# Side-chain swaps in a minibinder against a hydrogenase nickel incorporation protein

The target was a hydrogenase nickel incorporation protein from Thermoprotei.

Target sequence: MHEWALAEAVARTVEELVVKGRDVREVEVVLGELQAVDEGVFELALKELFEEMRREKGIDVQGFKITREKAAFKCQVCGHTWTLEEWPVKEEFREAVHFVPEVVHSHYSCPRCGSRDFEITAGRGVKVRVI

Starting binder sequence: NIEEVDVGNEAALPHPDKAVLLLYRLLLASGEYTLEEIYEILEEVISRFFRNAMGMDAEEARKEAKRIVKEVLENQ

Nothing was measured in a laboratory: every structure and every effect on binding below is a model's prediction.

## Candidate 1: V7F, L23A and F49Y

In the starting binder, the first baseline, V7 on the strand paired its backbone with target V126 and touched A9, V10 and K127. Binder L23 in helix 2 met target F93, V103 and S106, while binder F49 in helix 3 met target V100 and E102.

The model suggested that V7F, L23A and F49Y together left affinity far lower, and the baseline stayed. No reliable bound structure emerged. Crowding at position 7, lost hydrophobic packing at 23 or a buried hydroxyl at 49 could each have contributed.

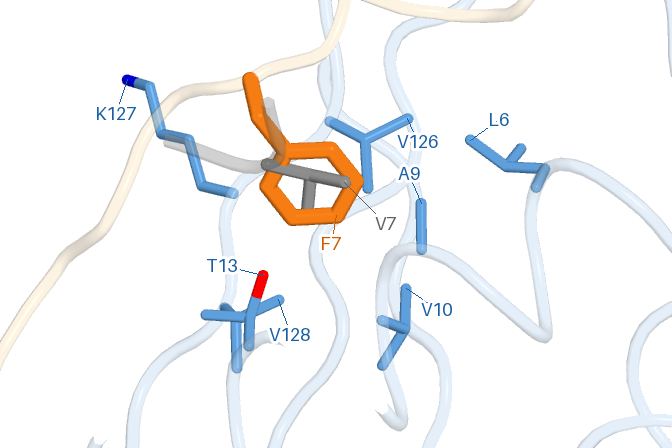
V7F near target A9, V10 and V126, with the old side chain gray, the new one orange and target residues blue. Dashes in these pictures mark polar contacts in a single prediction; only those that persist from model to model count as bonds in the text.

## Candidate 2: E3H

Binder E3, on the strand, formed salt bridges with target K20 and R22, lay against L17 and paired its backbone with V130.

In the predictions, E3H appeared roughly neutral, and it was not adopted. Histidine kept the backbone pairing and hydrogen-bonded to target R22, although binder N1 lost its own bond to that arginine. The salt bridges vanished at little cost, perhaps because exposed charges are nearly as well satisfied by water.

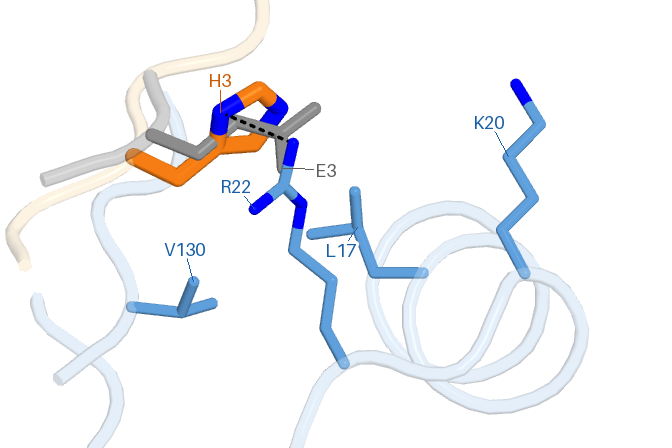
E3H beside target L17, K20, R22 and V130.

## Candidate 3: D6E and L22Y

Binder D6, on the strand, only grazed target V126 and K127. Binder L22 in helix 2 rested against target E95, A96 and F99.

When D6E and L22Y were introduced, the modelled complex was tighter, and this became the baseline. The longer E6 reached target K127, while Y22 lay against target A96 and F99. Binder N9 and P14 also gained contacts, with target L6 and F99 respectively. An aromatic ring plausibly suited the neighbouring phenylalanine, but this candidate could not separate the two swaps.

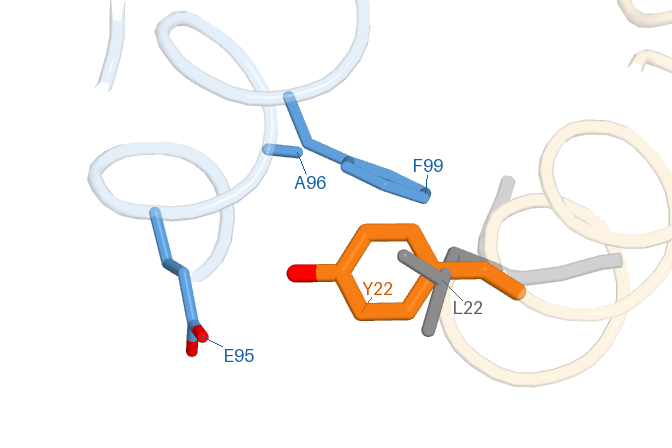
L22Y beside target E95, A96 and F99.

## Candidate 4: N9Q and E44S

Binder N9, in the loop after the strand, touched target L6, and binder E44 in helix 3 just reached target H105.

The likely effect of N9Q with E44S was weaker predicted binding, so both were dropped. Q9 retained its contact and added a hydrogen bond to target Q35, while S44 had no lasting partner. These contacts did not explain the loss, though serine's low preference for helices may have mattered.

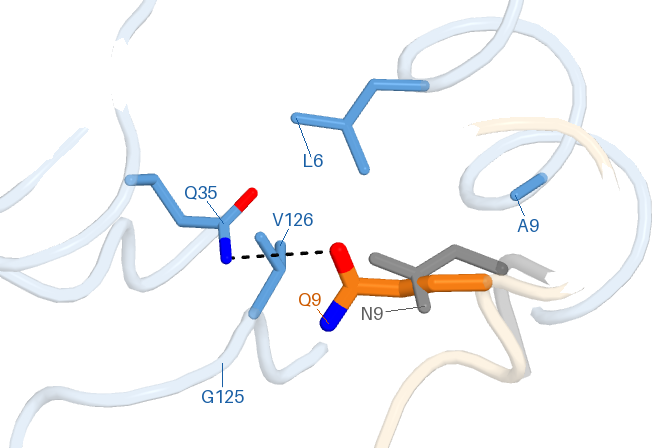
N9Q among target L6, Q35 and V126.

## Candidate 5: E32L

Binder E32, in the loop after helix 2, sat near target E92, another negative charge.

The model suggested that E32L left affinity much lower, and the glutamate stayed. Leucine hardly reached target E92, and binder I41 lost contact with target S106. Removing an apparent repulsion had not helped, possibly because it left a hydrophobic side chain exposed and unsettled the loop.

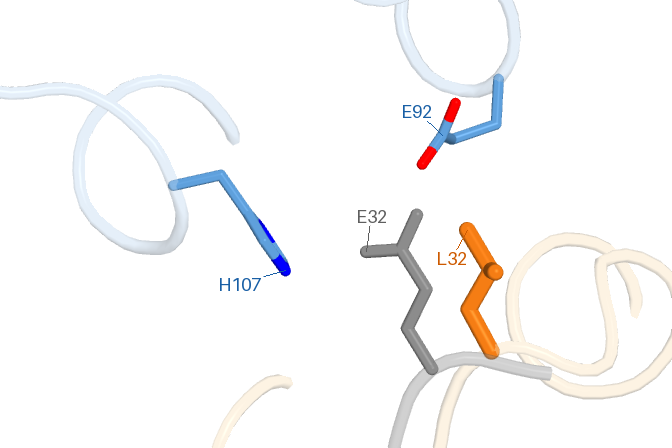
E32L near target E92 and H107.

## Candidate 6: A12N, I41N and N52W

Binder A12 in helix 1 touched target A5 and L6, and its backbone bonded to H2. In helix 3, binder I41 met target S106, while binder N52 hydrogen-bonded to target E102 and touched R124.

As computed, A12N, I41N and N52W appeared to compromise binding severely, and none was kept. The model could not place the binder with confidence. A polar residue at hydrophobic position 41 and a bulky ring at polar position 52 were both plausible causes.

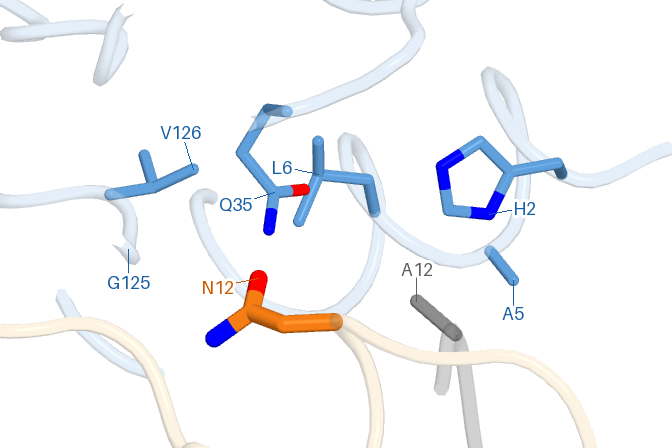
A12N, laid onto the earlier design's pose, near target H2, A5 and L6.

## Candidate 7: A11V, A12S and P14K

These swaps all fell in binder helix 1. A11 brushed target A5, A12 contacted target H2, A5 and L6, and P14 rested on target F99.

With A11V, A12S and P14K introduced, the predicted complex was tighter, and all three joined the baseline. S12 hydrogen-bonded to the backbone of target F99, V11 grazed that residue, and K14 had no persistent contact. Binder N9 gained hydrogen bonds to target R124 and the H98 backbone. The short helix seemed to have resettled with better polar partners, though no single swap could be credited.

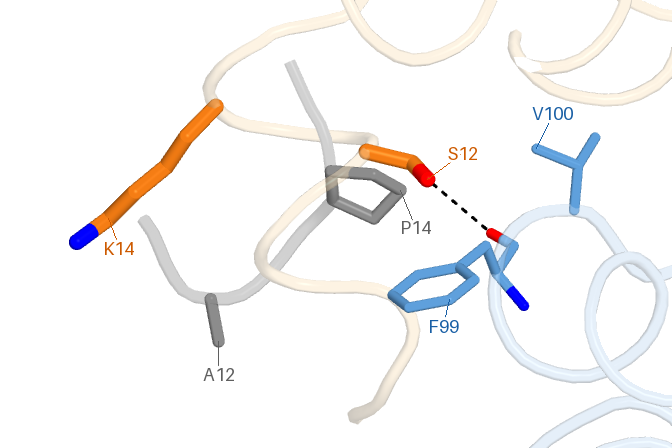
A12S and P14K near target F99 and V100, with the old binder laid onto the new pose.

## Candidate 8: V5I, H15Y and L26I

Binder V5, on the strand, lay against target T13 and L17 and paired its backbone with V128. The binder's loop residue H15 had no stable partner, and its L26 in helix 2 met target F93.

The expected effect of V5I, H15Y and L26I was much weaker binding, so the baseline held. Both isoleucines kept their predecessors' partners, and Y15 found none. The contacts offered little explanation; a side chain may touch the same neighbours yet fit them less well.

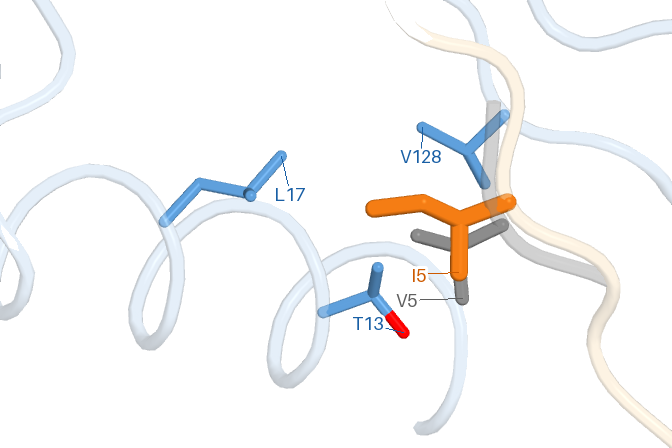
V5I beside target T13, L17 and V128.

## Candidate 9: E3G

In this baseline, binder E3 formed a salt bridge with target R22 and a backbone hydrogen bond with V130.

The model suggested that E3G left affinity higher, and it was carried forward. Glycine gave up the salt bridge but kept the backbone bond, and binder I2 gained both backbone pairing and packing with target V130. Glycine usually disfavours strands, but here its flexibility may have let the strand's end lie closer to the target.

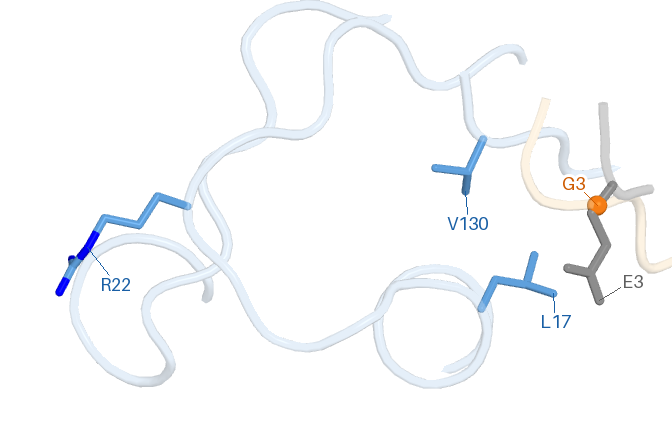
E3G near target L17, R22 and V130.

## Candidate 10: Y22L and L26I

Binder Y22 lay against target A96 and F99 and by now also hydrogen-bonded to the A96 backbone. One helical turn away, binder L26 touched target F93.

In the predictions, Y22L with L26I appeared to compromise binding heavily, and the pair was discarded. L22 touched target E95, A96 and F99 without the hydrogen bond, and I26 touched target E92 and F93. Binder E32 lost a salt bridge with target K90, and binder I2 lost its backbone pairing. The added packing probably could not repay these polar losses.

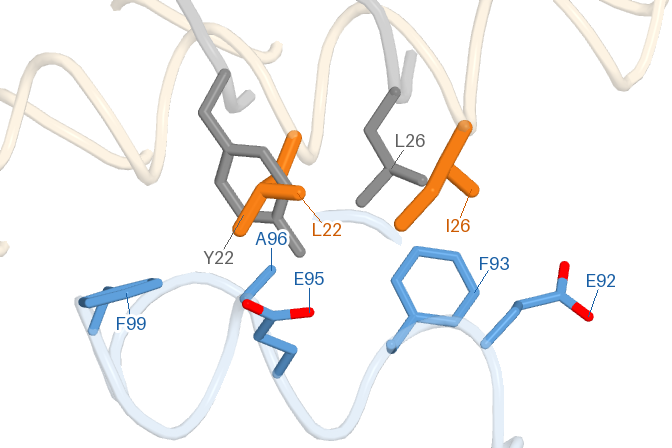
Y22L and L26I beside target E92, F93, E95, A96 and F99.

## Candidate 11: H15Y, P16A and Y22L

Binder H15 and P16, where helix 2 began, had no lasting target contacts. Binder Y22 engaged target A96 and F99.

When H15Y, P16A and Y22L were introduced, the computed complex was weaker, and the baseline remained. Y15 reached target H2 and F99, A16 grazed target V100, and L22 again lacked tyrosine's hydrogen bond. Binder N9 lost its bonds to target Q35 and H98. Those losses may have outweighed the gains, which included a salt bridge from binder E6 to target R124.

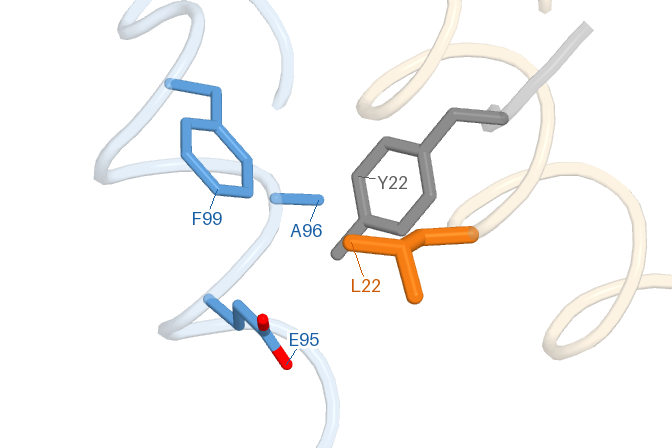
Y22L beside target E95, A96 and F99.

## Candidate 12: V5I

This swap changed only binder V5, which sat against target T13 and L17 and paired with V128.

The likely effect of V5I was that modelled binding got weaker, so valine stayed. Isoleucine kept the same partners, but binder I2 lost its backbone bond to target V130, and binder V7 shifted from target A9 toward T13 and V128. One extra carbon may have been enough to nudge the strand out of a snug site.

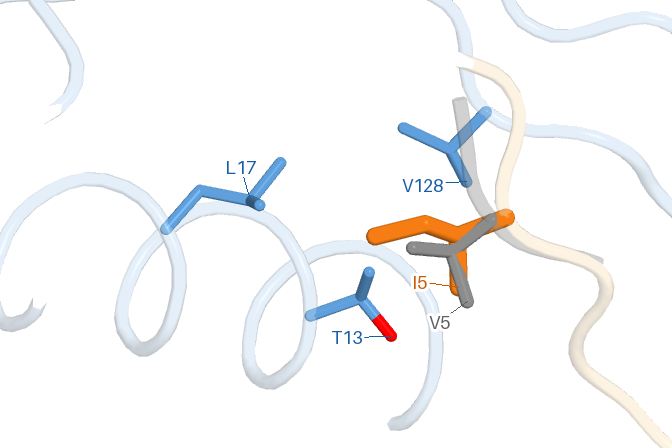
V5I against target T13, L17 and V128.

## Candidate 13: V5I and L26I

Binder V5 met target T13 and L17, while binder L26 met target F93.

The model suggested that V5I with L26I left affinity far lower, and neither was kept. Both positions retained their partners, but hydrogen bonds disappeared between binder N9 and target Q35, and between binder Y33 and target S106. The drop exceeded that for V5I alone, implying an added cost from L26I. Isoleucine branches next to the backbone and probably suited this helix less well than leucine.

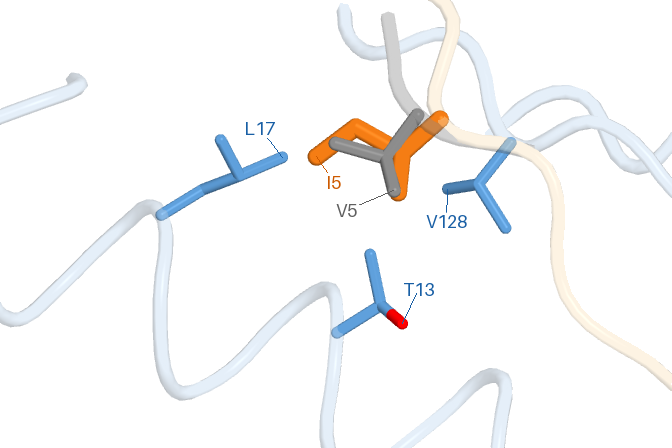
V5I with target T13, L17 and V128.

## Candidate 14: E4L

Binder E4, on the strand, lay along target K127 and R129 and formed a salt bridge with the latter.

As computed, E4L appeared to compromise binding, and it was set aside. Leucine touched both residues without the salt bridge, and binder I2 and G3 lost their backbone bonds to target V130. Unlike the charge at position 3, this one seemed to help hold the strands together.

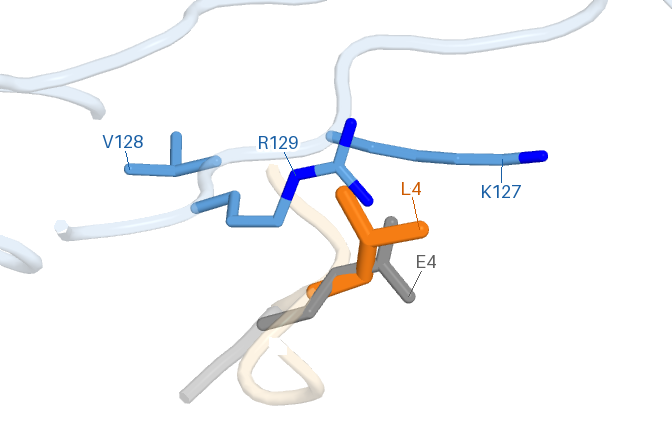
E4L beside target K127, V128 and R129.

## Candidate 15: N52E

Binder N52 in helix 3 sat against target E102 and R124, hydrogen-bonding to the glutamate.

When N52E was introduced, the predicted complex was far weaker, and asparagine stayed. There was no trustworthy bound structure to inspect. Asparagine's amide can donate a hydrogen bond to a carboxylate, whereas glutamate would probably repel it. A need for a compact donor would also fit the earlier candidate containing N52W.

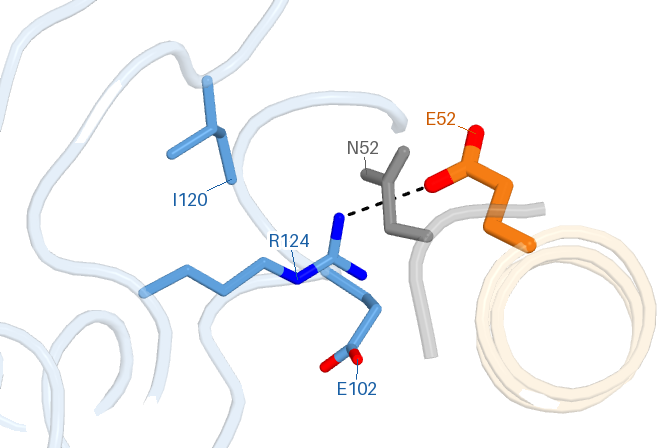
N52E near target E102, I120 and R124.

## Candidate 16: L23M, L27R and A53Y

In binder helix 2, L23 touched target V100 and V103, and L27 touched target F93. Binder A53 in helix 3 only brushed target R124.

The expected effect of L23M, L27R and A53Y was much weaker binding, leaving the baseline unchanged. The model found no convincing arrangement for the complex. A charge beside target F93 was one suspect, though methionine's different shape or tyrosine's bulk could also have interfered.

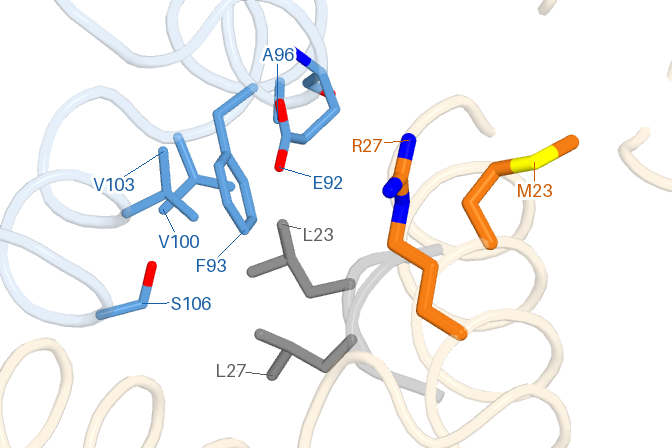
L23M and L27R, laid onto the earlier design's pose, near target F93, V100 and V103.

## Candidate 17: V5I and Y22L

Binder V5 rested on target T13 and L17, and binder Y22 on target A96 and F99.

The model suggested that V5I with Y22L left affinity much lower, and both were rejected. I5 kept its partners, but L22 touched only target A96, with no hydrogen bond. Binder L27 also lost target F93, and binder E32 lost target K90. Since V5I alone had cost less, tyrosine probably contributed in its own right.

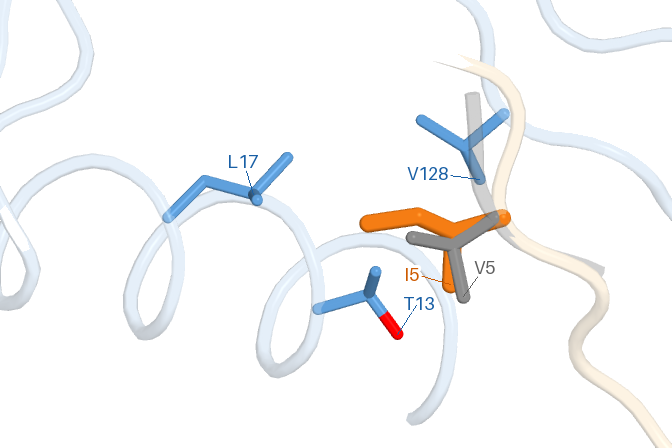
V5I next to target T13, L17 and V128.

## What this target wants from a binder

The best design was candidate 9, which carried E3G, D6E, A11V, A12S, P14K and L22Y and was predicted to bind far better than the start.

Final binder sequence: NIGEVEVGNEVSLKHPDKAVLYLYRLLLASGEYTLEEIYEILEEVISRFFRNAMGMDAEEARKEAKRIVKEVLENQ

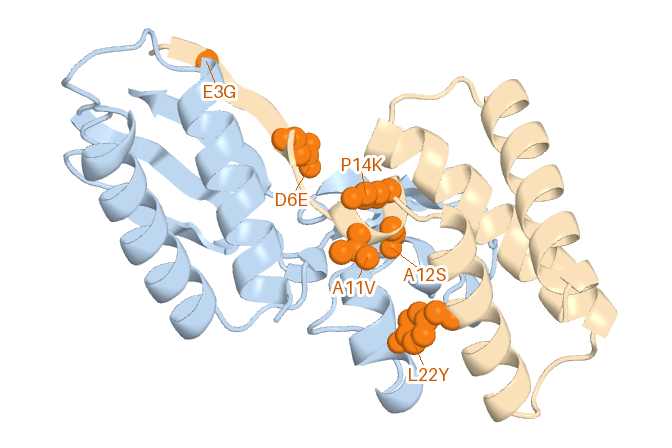
The whole final complex, with the target pale blue, the binder pale orange and side chains that differ from the start as orange spheres.

The predictions favored a binder strand paired with target V126, V128 and V130. Along it, they preferred glycine at position 3, glutamate at 4 facing target R129, and compact valine at 5 against target T13 and L17. Valine also remained at 7. Beyond the strand, the small polar binder residues N9 and S12 bonded to the target backbone at H98 and F99, although neither was tested alone.

In helix 2, the favored design placed tyrosine at 22 against target A96 and F99, and leucines at 23, 26 and 27 over target F93, V100 and V103. Glutamate was preferred to leucine at loop position 32, near target K90. In helix 3, binder V45 and F49 supplied hydrophobic packing, and N52 offered a neutral amide to target E102. Binder R48 and R51, never varied, formed salt bridges with target E119.

The predictions argued against isoleucine at binder positions 5 and 26, leucine at 4, 22 and 32, and a negative charge at 52. Overall, they favored preserving backbone pairing and well-placed hydrogen bonds over simply adding hydrophobic bulk.